Mutating a minibinder against an FHA domain-containing protein

The target is an FHA domain-containing protein from Phycisphaerae.

Target sequence: MSYWLVMKTADAGERPFPISKERTVIGRGPRSDLRIAMPTVAQRHCELILRKDELQLTDLGSDEGTLRNGHRVEHAKLGHSDQLTVGPITFEVRVTRESPGALPELKTGRKASPDPTP

Starting binder sequence: NDIDESKLSEEEREFVRAYRELPREEFPEFKEEFREYVRAYRNGEPVSVEYLENKIFEFFIEVNFAKKQGLSRQAREYEELKREYEELAREVQ

Structure prediction before any mutation:
Amino acid sequence: MSYWLVMKTADAGERPFPISKERTVIGRGPRSDLRIAMPTVAQRHCELILRKDELQLTDLGSDEGTLRNGHRVEHAKLGHSDQLTVGPITFEVRVTRESPGALPELKTGRKASPDPTP
Amino acid sequence: NDIDESKLSEEEREFVRAYRELPREEFPEFKEEFREYVRAYRNGEPVSVEYLENKIFEFFIEVNFAKKQGLSRQAREYEELKREYEELAREVQ
């Protein structure tokens, strides 16, 4: 099972964010894994824990709260088509049976392998 | 920006003012992070495509939200950052 946060826009269609880590922190601060730079988002607003094909949401003490399907939660499970709201931003949770695609490989900064030459 | 603040409620004015001020602290950091990634790439150091795609997603959020608020200058500034990260991501991939 693969989990995604999807943001929909009228002019750009959909943009998915893959939930590939065991823990994803969402917040305004620089240590967040998904940074939402808005005044109503706490420095560390909420976190997602991916464990045994289960996605858990936990509010990290935000003033505005974290909403699941429009309702404030401290802790909840997220499933397909659930809505997660952080500040003024709402994501749709999407679950697929397939991988989100190959995980991005680390790439070198050069087009050819660096190799020392005489 | 295009917003006439005299037509907003007090709460809306407070949000807009705070939202406009956040980039002053963050844009220098985003630009420095980008320059460091370009340097790493040019030096043959490993760079994370996942990190670049995450930044692109973050800036997409900001562009979309700023447009909805009528903050055209802020939307353009985030769009420029997003495009720079997109260009690097394409080159790395």

All structures and binding changes described here are computed predictions, not experimental observations.

The first mutant of the binder, S48→D + F65→Y, is predicted to bind far worse than the starting design. S48 grazes the target's L106, whereas the aspartate has no steady partner. Y65 keeps the phenylalanine's contacts with the target's M38, P88 and I89, but the binder shifts. A hydroxyl may be unwelcome on this nonpolar patch, though the new charge at position 48 could also be responsible. The starting design remains the current lead.

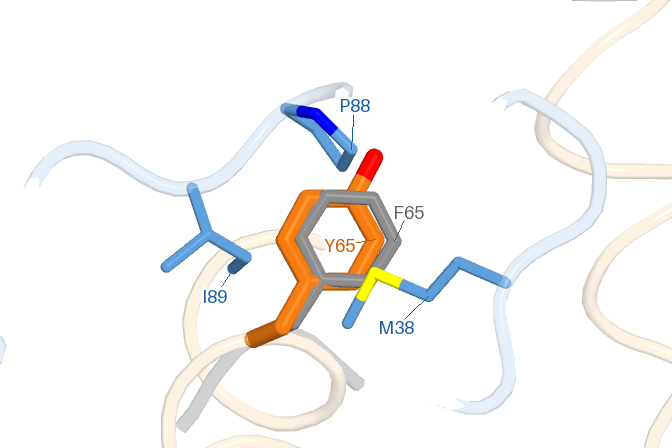
F65→Y beside the target's M38, P88 and I89, with the old side chain in gray, the new one in orange and target residues in blue. Here and below, any dashes link polar atoms that lie close in one sampled model; the text goes by what most predictions agree on, which may be fewer bonds.

For the E29→D + V47→S mutant, predicted affinity falls steeply. The binder's V47, in a loop, shares a backbone hydrogen bond with the target's K107, which S47 does not maintain. Serine has the same backbone groups, so the loss probably reflects a change in how the loop sits. The shorter D29 also gives up a light touch on the target's R35, and the binder moves. Neither mutation is kept.

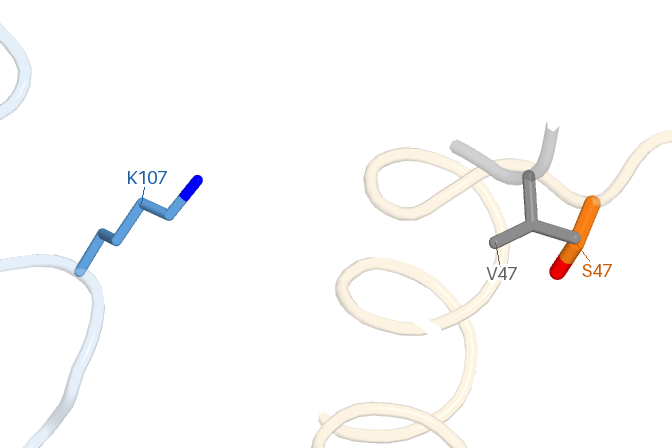
V47→S with the target's K107.

Modelling F57→L + Q93→E suggests much poorer binding. In the binder's second helix, F57 packs against the target's M7, R15, P16, F17, L34 and F91. The mutant docks differently, placing L57 against the target's I36, M38 and I89, and the binder's last residue loses its backbone hydrogen bond to the target's K107. Leucine may be too small to fill the ring's site, although the two mutations cannot be separated here.

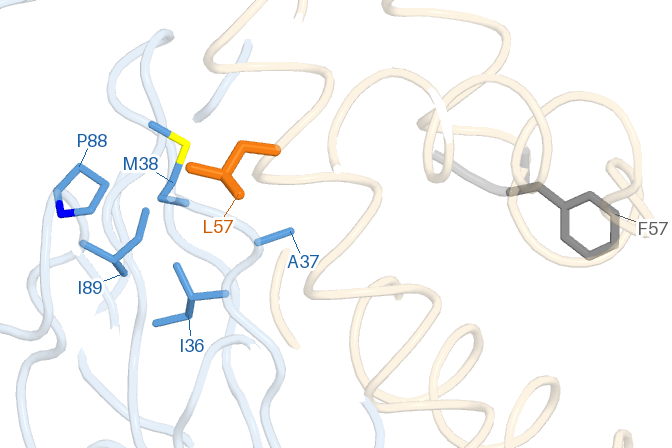
F57→L with the old binder laid onto the new pose, near the target's I36, A37, M38, P88 and I89.

The mutant F60→W + K68→E is probably a better binder, by prediction. F60 lies against the target's M7, T9 and R15; tryptophan keeps these contacts and extends to A12 and E14. Position 68 has no steady target contact with either charge. The broader ring is therefore the likelier source of the gain, though it is not tested alone. Both mutations are carried into the new lead.

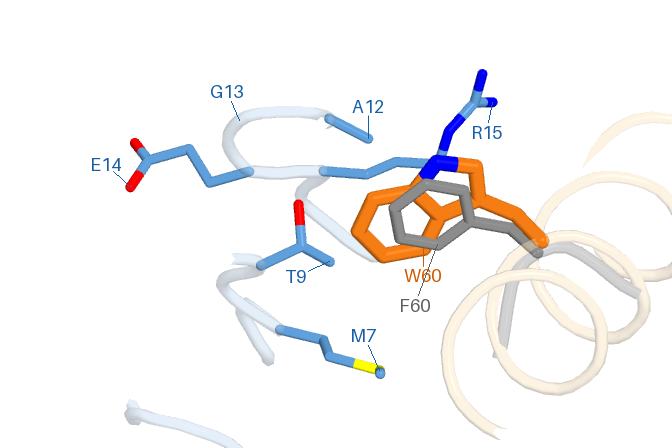
F60→W among the target's M7, T9, A12, G13, E14 and R15.

With Y19→F + N64→Q, computed affinity drops far below that of the current lead. In the lead, Y19 of the first helix packs against the target's M38 and P39, and N64 rests on the target's T9. The mutant cannot be placed reliably on the target, so there are no new contacts to show whether the missing hydroxyl or the longer amide is at fault.

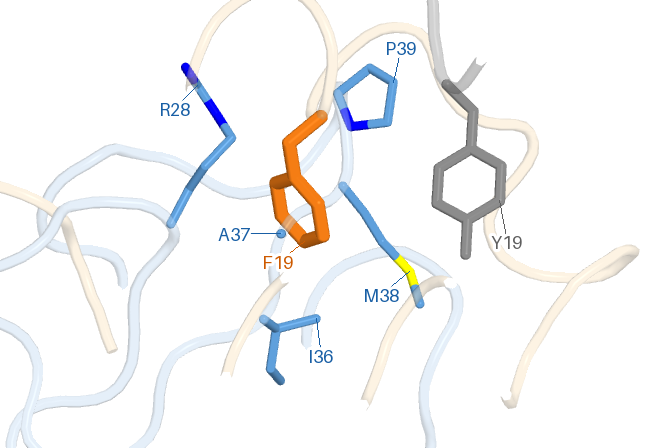
Y19→F with the mutant laid onto the earlier design's pose, near the target's R28, I36, A37, M38 and P39.

Calculations on F15→Y + E53→R point to much weaker binding. The binder's F15 covers the target's P39, T40 and P88, while Y15, in a shifted complex, meets M38 and T40. E53 has no steady partner, and its replacement reaches the target's P18. A new contact is thus no guarantee of improvement. The charge reversal may unsettle the arrangement, but the contacts do not single out either mutation.

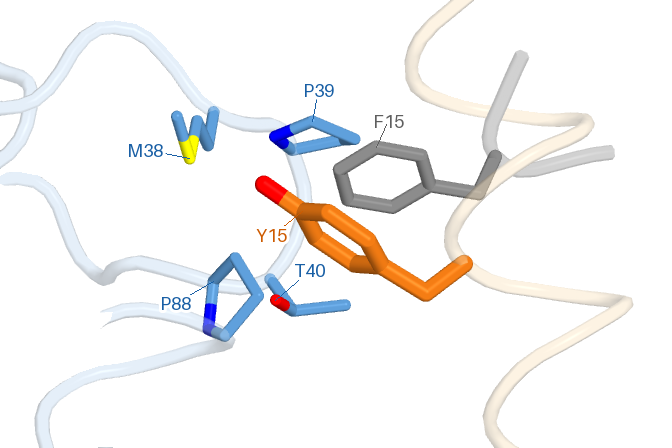
F15→Y near the target's M38, P39, T40 and P88.

The combination L22→D + F57→L is expected to be a far worse binder. No dependable complex emerges. In the lead, L22 lies on the target's M38, a poor neighbor for a carboxylate, and F57 sits among the target's R15, P16, F17, L34 and F91. Both mutants containing L57 lose the original docking, which strengthens the inference that the aromatic ring anchors the binder.

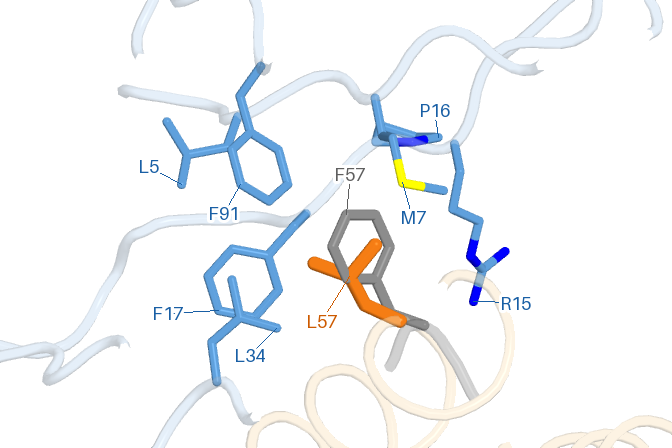
F57→L with the target's L5, M7, R15, P16, F17, L34 and F91.

For E26→L + E84→Q, predicted affinity rises. The binder's E26 forms a salt bridge with the target's R35, whereas leucine only brushes R35 and A37. Position 84 has no steady contact before or after. The binder's K55 also no longer lies close to the like-charged R35, which may relieve repulsion. Exposed salt bridges often contribute little because both partners must shed water, but the contacts explain this gain only in part. This mutant becomes the current lead.

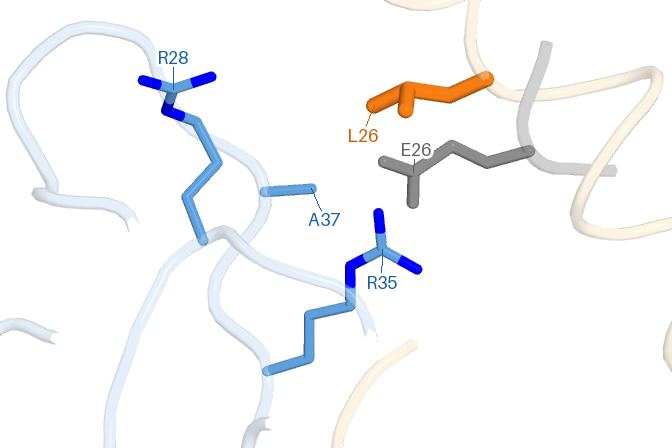
E26→L near the target's R28, R35 and A37.

Modelling F15→Y + Y19→F suggests essentially unchanged binding. Y15 only skims the target's T40 and P88, while F19 keeps the target's M38 and P39 and spreads onto T40 and P88. One ring appears to take over ground the other gives up. Each mutation has appeared in a much poorer mutant, so those losses may owe more to N64→Q and E53→R, or to the particular combinations. The lead is unchanged.

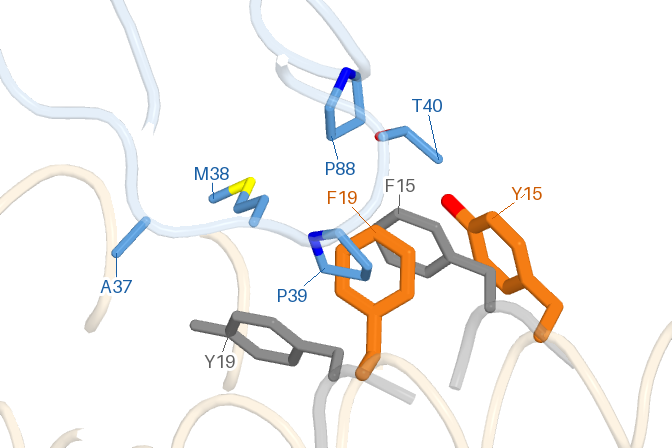
Y19→F + F15→Y against the target's A37, M38, P39, T40 and P88.

The mutant E62→L + K82→F is probably neutral in the model. Leucine cannot make E62's hydrogen bond to the backbone of the target's A37, but it still packs on A37 and M38. F82, in the third helix, adds contact with the target's R15. As the binder shifts, its Y19 gains a hydrogen bond to the target's T40 while its F15 and F30 lose packing. Gains and losses seem to cancel, and neither mutation is retained.

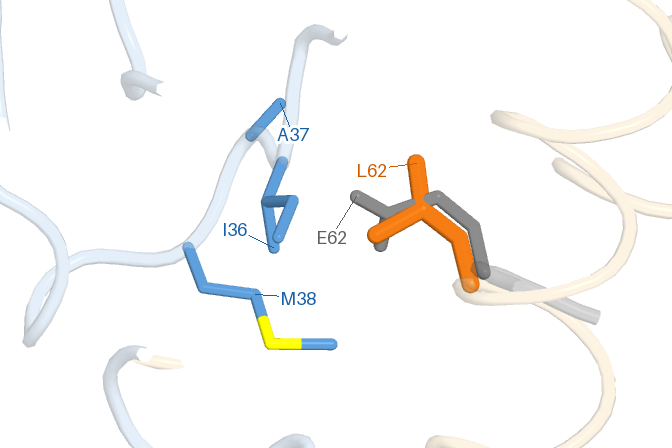
E62→L beside the target's I36, A37 and M38.

For F15→S + L22→N, computed affinity falls sharply. Serine retains only a faint touch on the target's T40, and asparagine loses the leucine's packing on the target's M38 and P39. The binder shifts. Putting small polar groups at both positions probably strips too much nonpolar surface from the first helix. As with aspartate, a polar residue at position 22 accompanies a large loss.

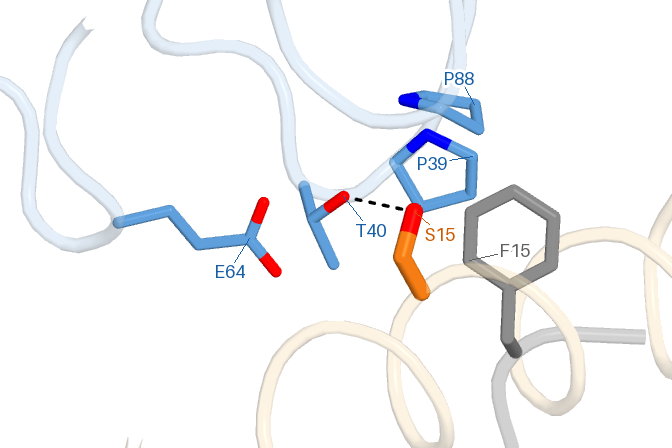
F15→S near the target's P39, T40, E64 and P88.

Calculations on E10→G + K82→F indicate about the same binding as the current lead. Position 10 has no steady target contact with either residue. F82 again lies against the target's R15, as aromatic rings often do with arginine. Since it appears in two neutral mutants, this added contact seems to be worth little, and the lead stands.

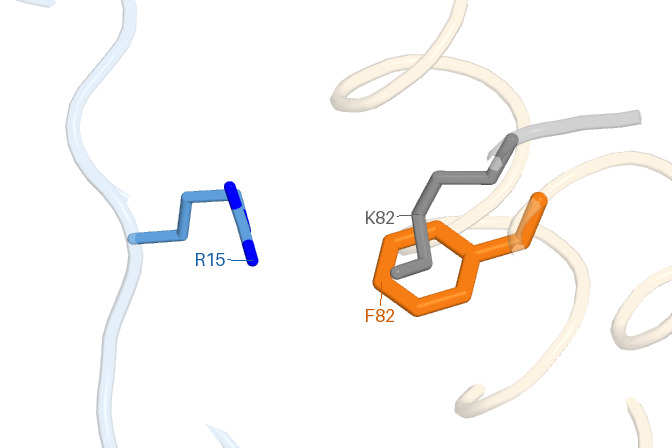
K82→F with the target's R15.

The mutant W60→Y + F65→W is predicted to be a worse binder. Y60 keeps the target's M7 and R15 and hydrogen bonds to T9, but no longer covers E14. W65 meets the same target residues as phenylalanine, M38, P88 and I89, so its bulk gains no new partner. The result fits a preference for the broad ring at position 60 and the compact one at 65, without showing which matters more.

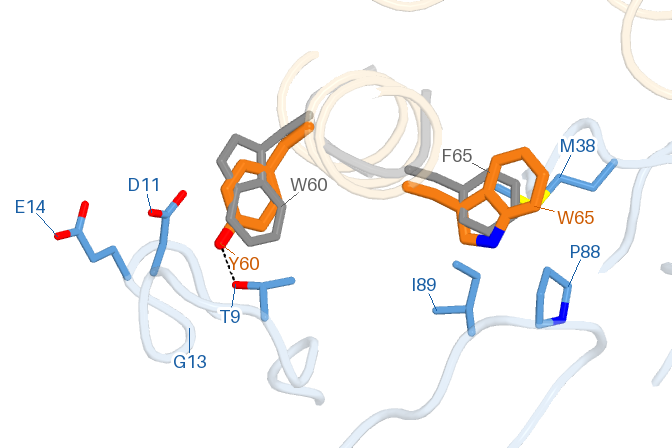
W60→Y + F65→W with the target's T9, D11, G13, E14, M38, P88 and I89.

For I56→V + E62→A, affinity is expected to fall. Position 56 grazes the target's R15 with either residue. A62 loses both the hydrogen bond and the packing at the target's A37, and scarcely reaches M38. The binder shifts, its E58 loses a hydrogen bond to the backbone of the target's R35, and its K55 again approaches that arginine. Because leucine is tolerated at position 62, side-chain bulk may matter more there than the hydrogen bond, though V56 could contribute.

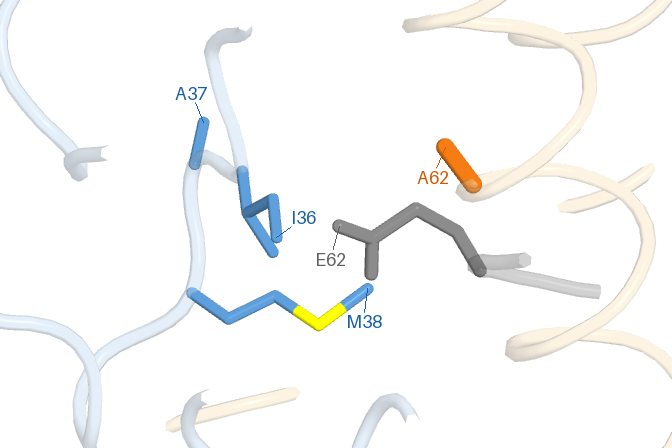
E62→A beside the target's I36, A37 and M38.

Modelling F15→R + E86→D suggests little change in binding. R15 of the binder gives up the ring's packing and only brushes the target's T40 and E64. D86 loses a light touch on the target's R15, which the binder's like-charged K82 now approaches in a shifted complex. The contacts do not explain why these losses cost so little. Position 15 appears fairly permissive, which turns suspicion toward L22→N in the earlier serine mutant. The lead is kept.

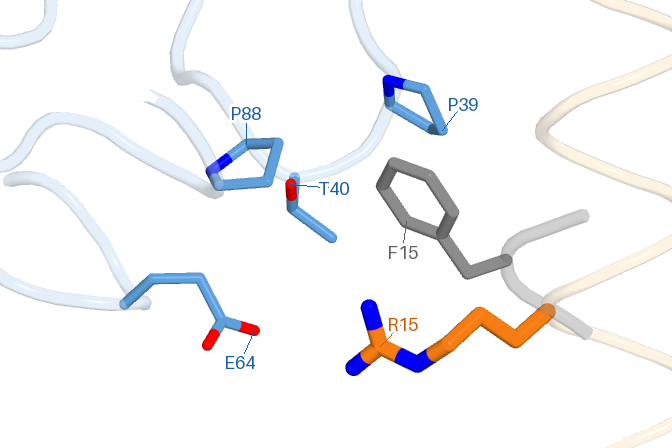
F15→R near the target's P39, T40, E64 and P88.

The pair A40→R + E62→L is probably a neutral change, according to the prediction. Position 40 has no steady target contact in either form. L62 again packs on the target's A37 and M38 without a hydrogen bond, supporting the inference that filling this space is enough to preserve binding. It brings no advantage and is not adopted.

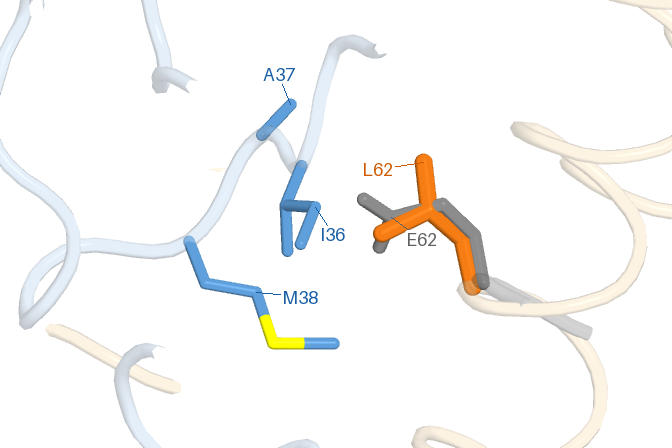
E62→L with the target's I36, A37 and M38.

For Y37→A + P46→E, predicted affinity stays level. The binder's Y37 has no steady target contact, nor does the alanine. Its loop residue P46 only skims S113 and T117 in the target's tail, and glutamate loses these contacts at no evident cost. Both positions seem peripheral, and the current lead is retained.

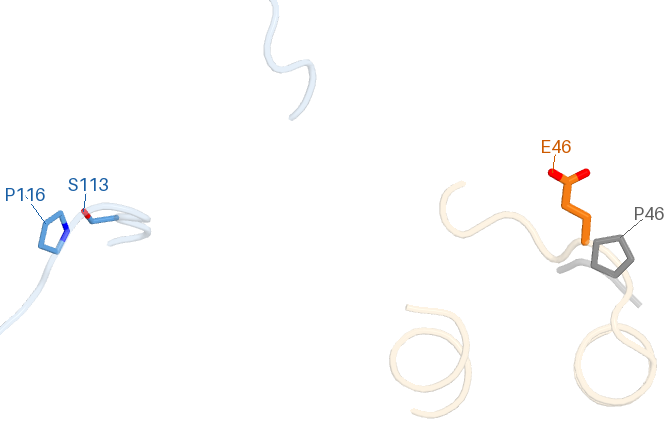
P46→E near the target's S113 and P116.

The best design overall carries F60→W + K68→E + E26→L + E84→Q. It is predicted to bind far better than the starting design, with a confidently modelled interface.

Final binder sequence: NDIDESKLSEEEREFVRAYRELPRELFPEFKEEFREYVRAYRNGEPVSVEYLENKIFEFWIEVNFAKEQGLSRQAREYEELKRQYEELAREVQ

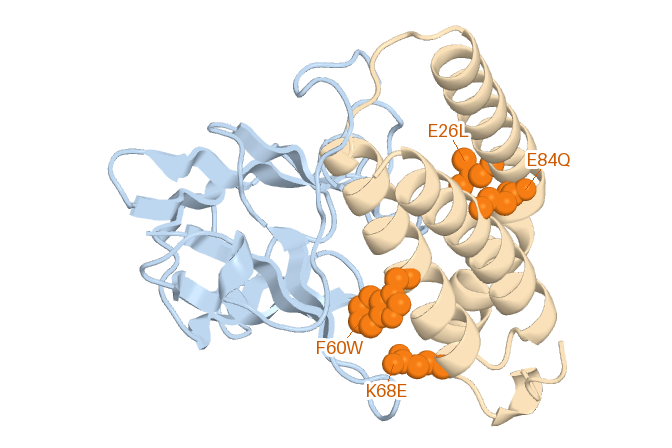
The final complex, with the target in pale blue, the binder in pale orange and the side chains that differ from the start as orange spheres.

The predictions favor a binder whose second helix presents large nonpolar side chains to this target. They favor phenylalanine at position 57, against the target's F17, L34 and F91; tryptophan at 60, across the target's M7, T9, E14 and R15; and phenylalanine at 65, on the target's M38, P88 and I89. The binder's I61, never varied, packs among these on the target's M7, I89 and F91. Position 62 seems to need enough bulk to reach the target's A37 and M38, which glutamate or leucine supplies.

On the first helix, the predictions favor leucine at 22 and an aromatic ring at 19, both covering the target's M38 and P39, while position 15 is more forgiving. The target's R35 needs no salt bridge from position 26, where leucine serves; in the final design the binder's E29 pairs with it and E58 hydrogen bonds to its backbone.

The changes to avoid are a smaller side chain at 57 or 62, a polar one at 22, a larger ring at 65 and, probably, a positive charge near the target's R35. V47→S, E53→R and N64→Q also call for caution. Since every mutation is tested with a partner, these preferences remain inferences, best supported where different mutants agree.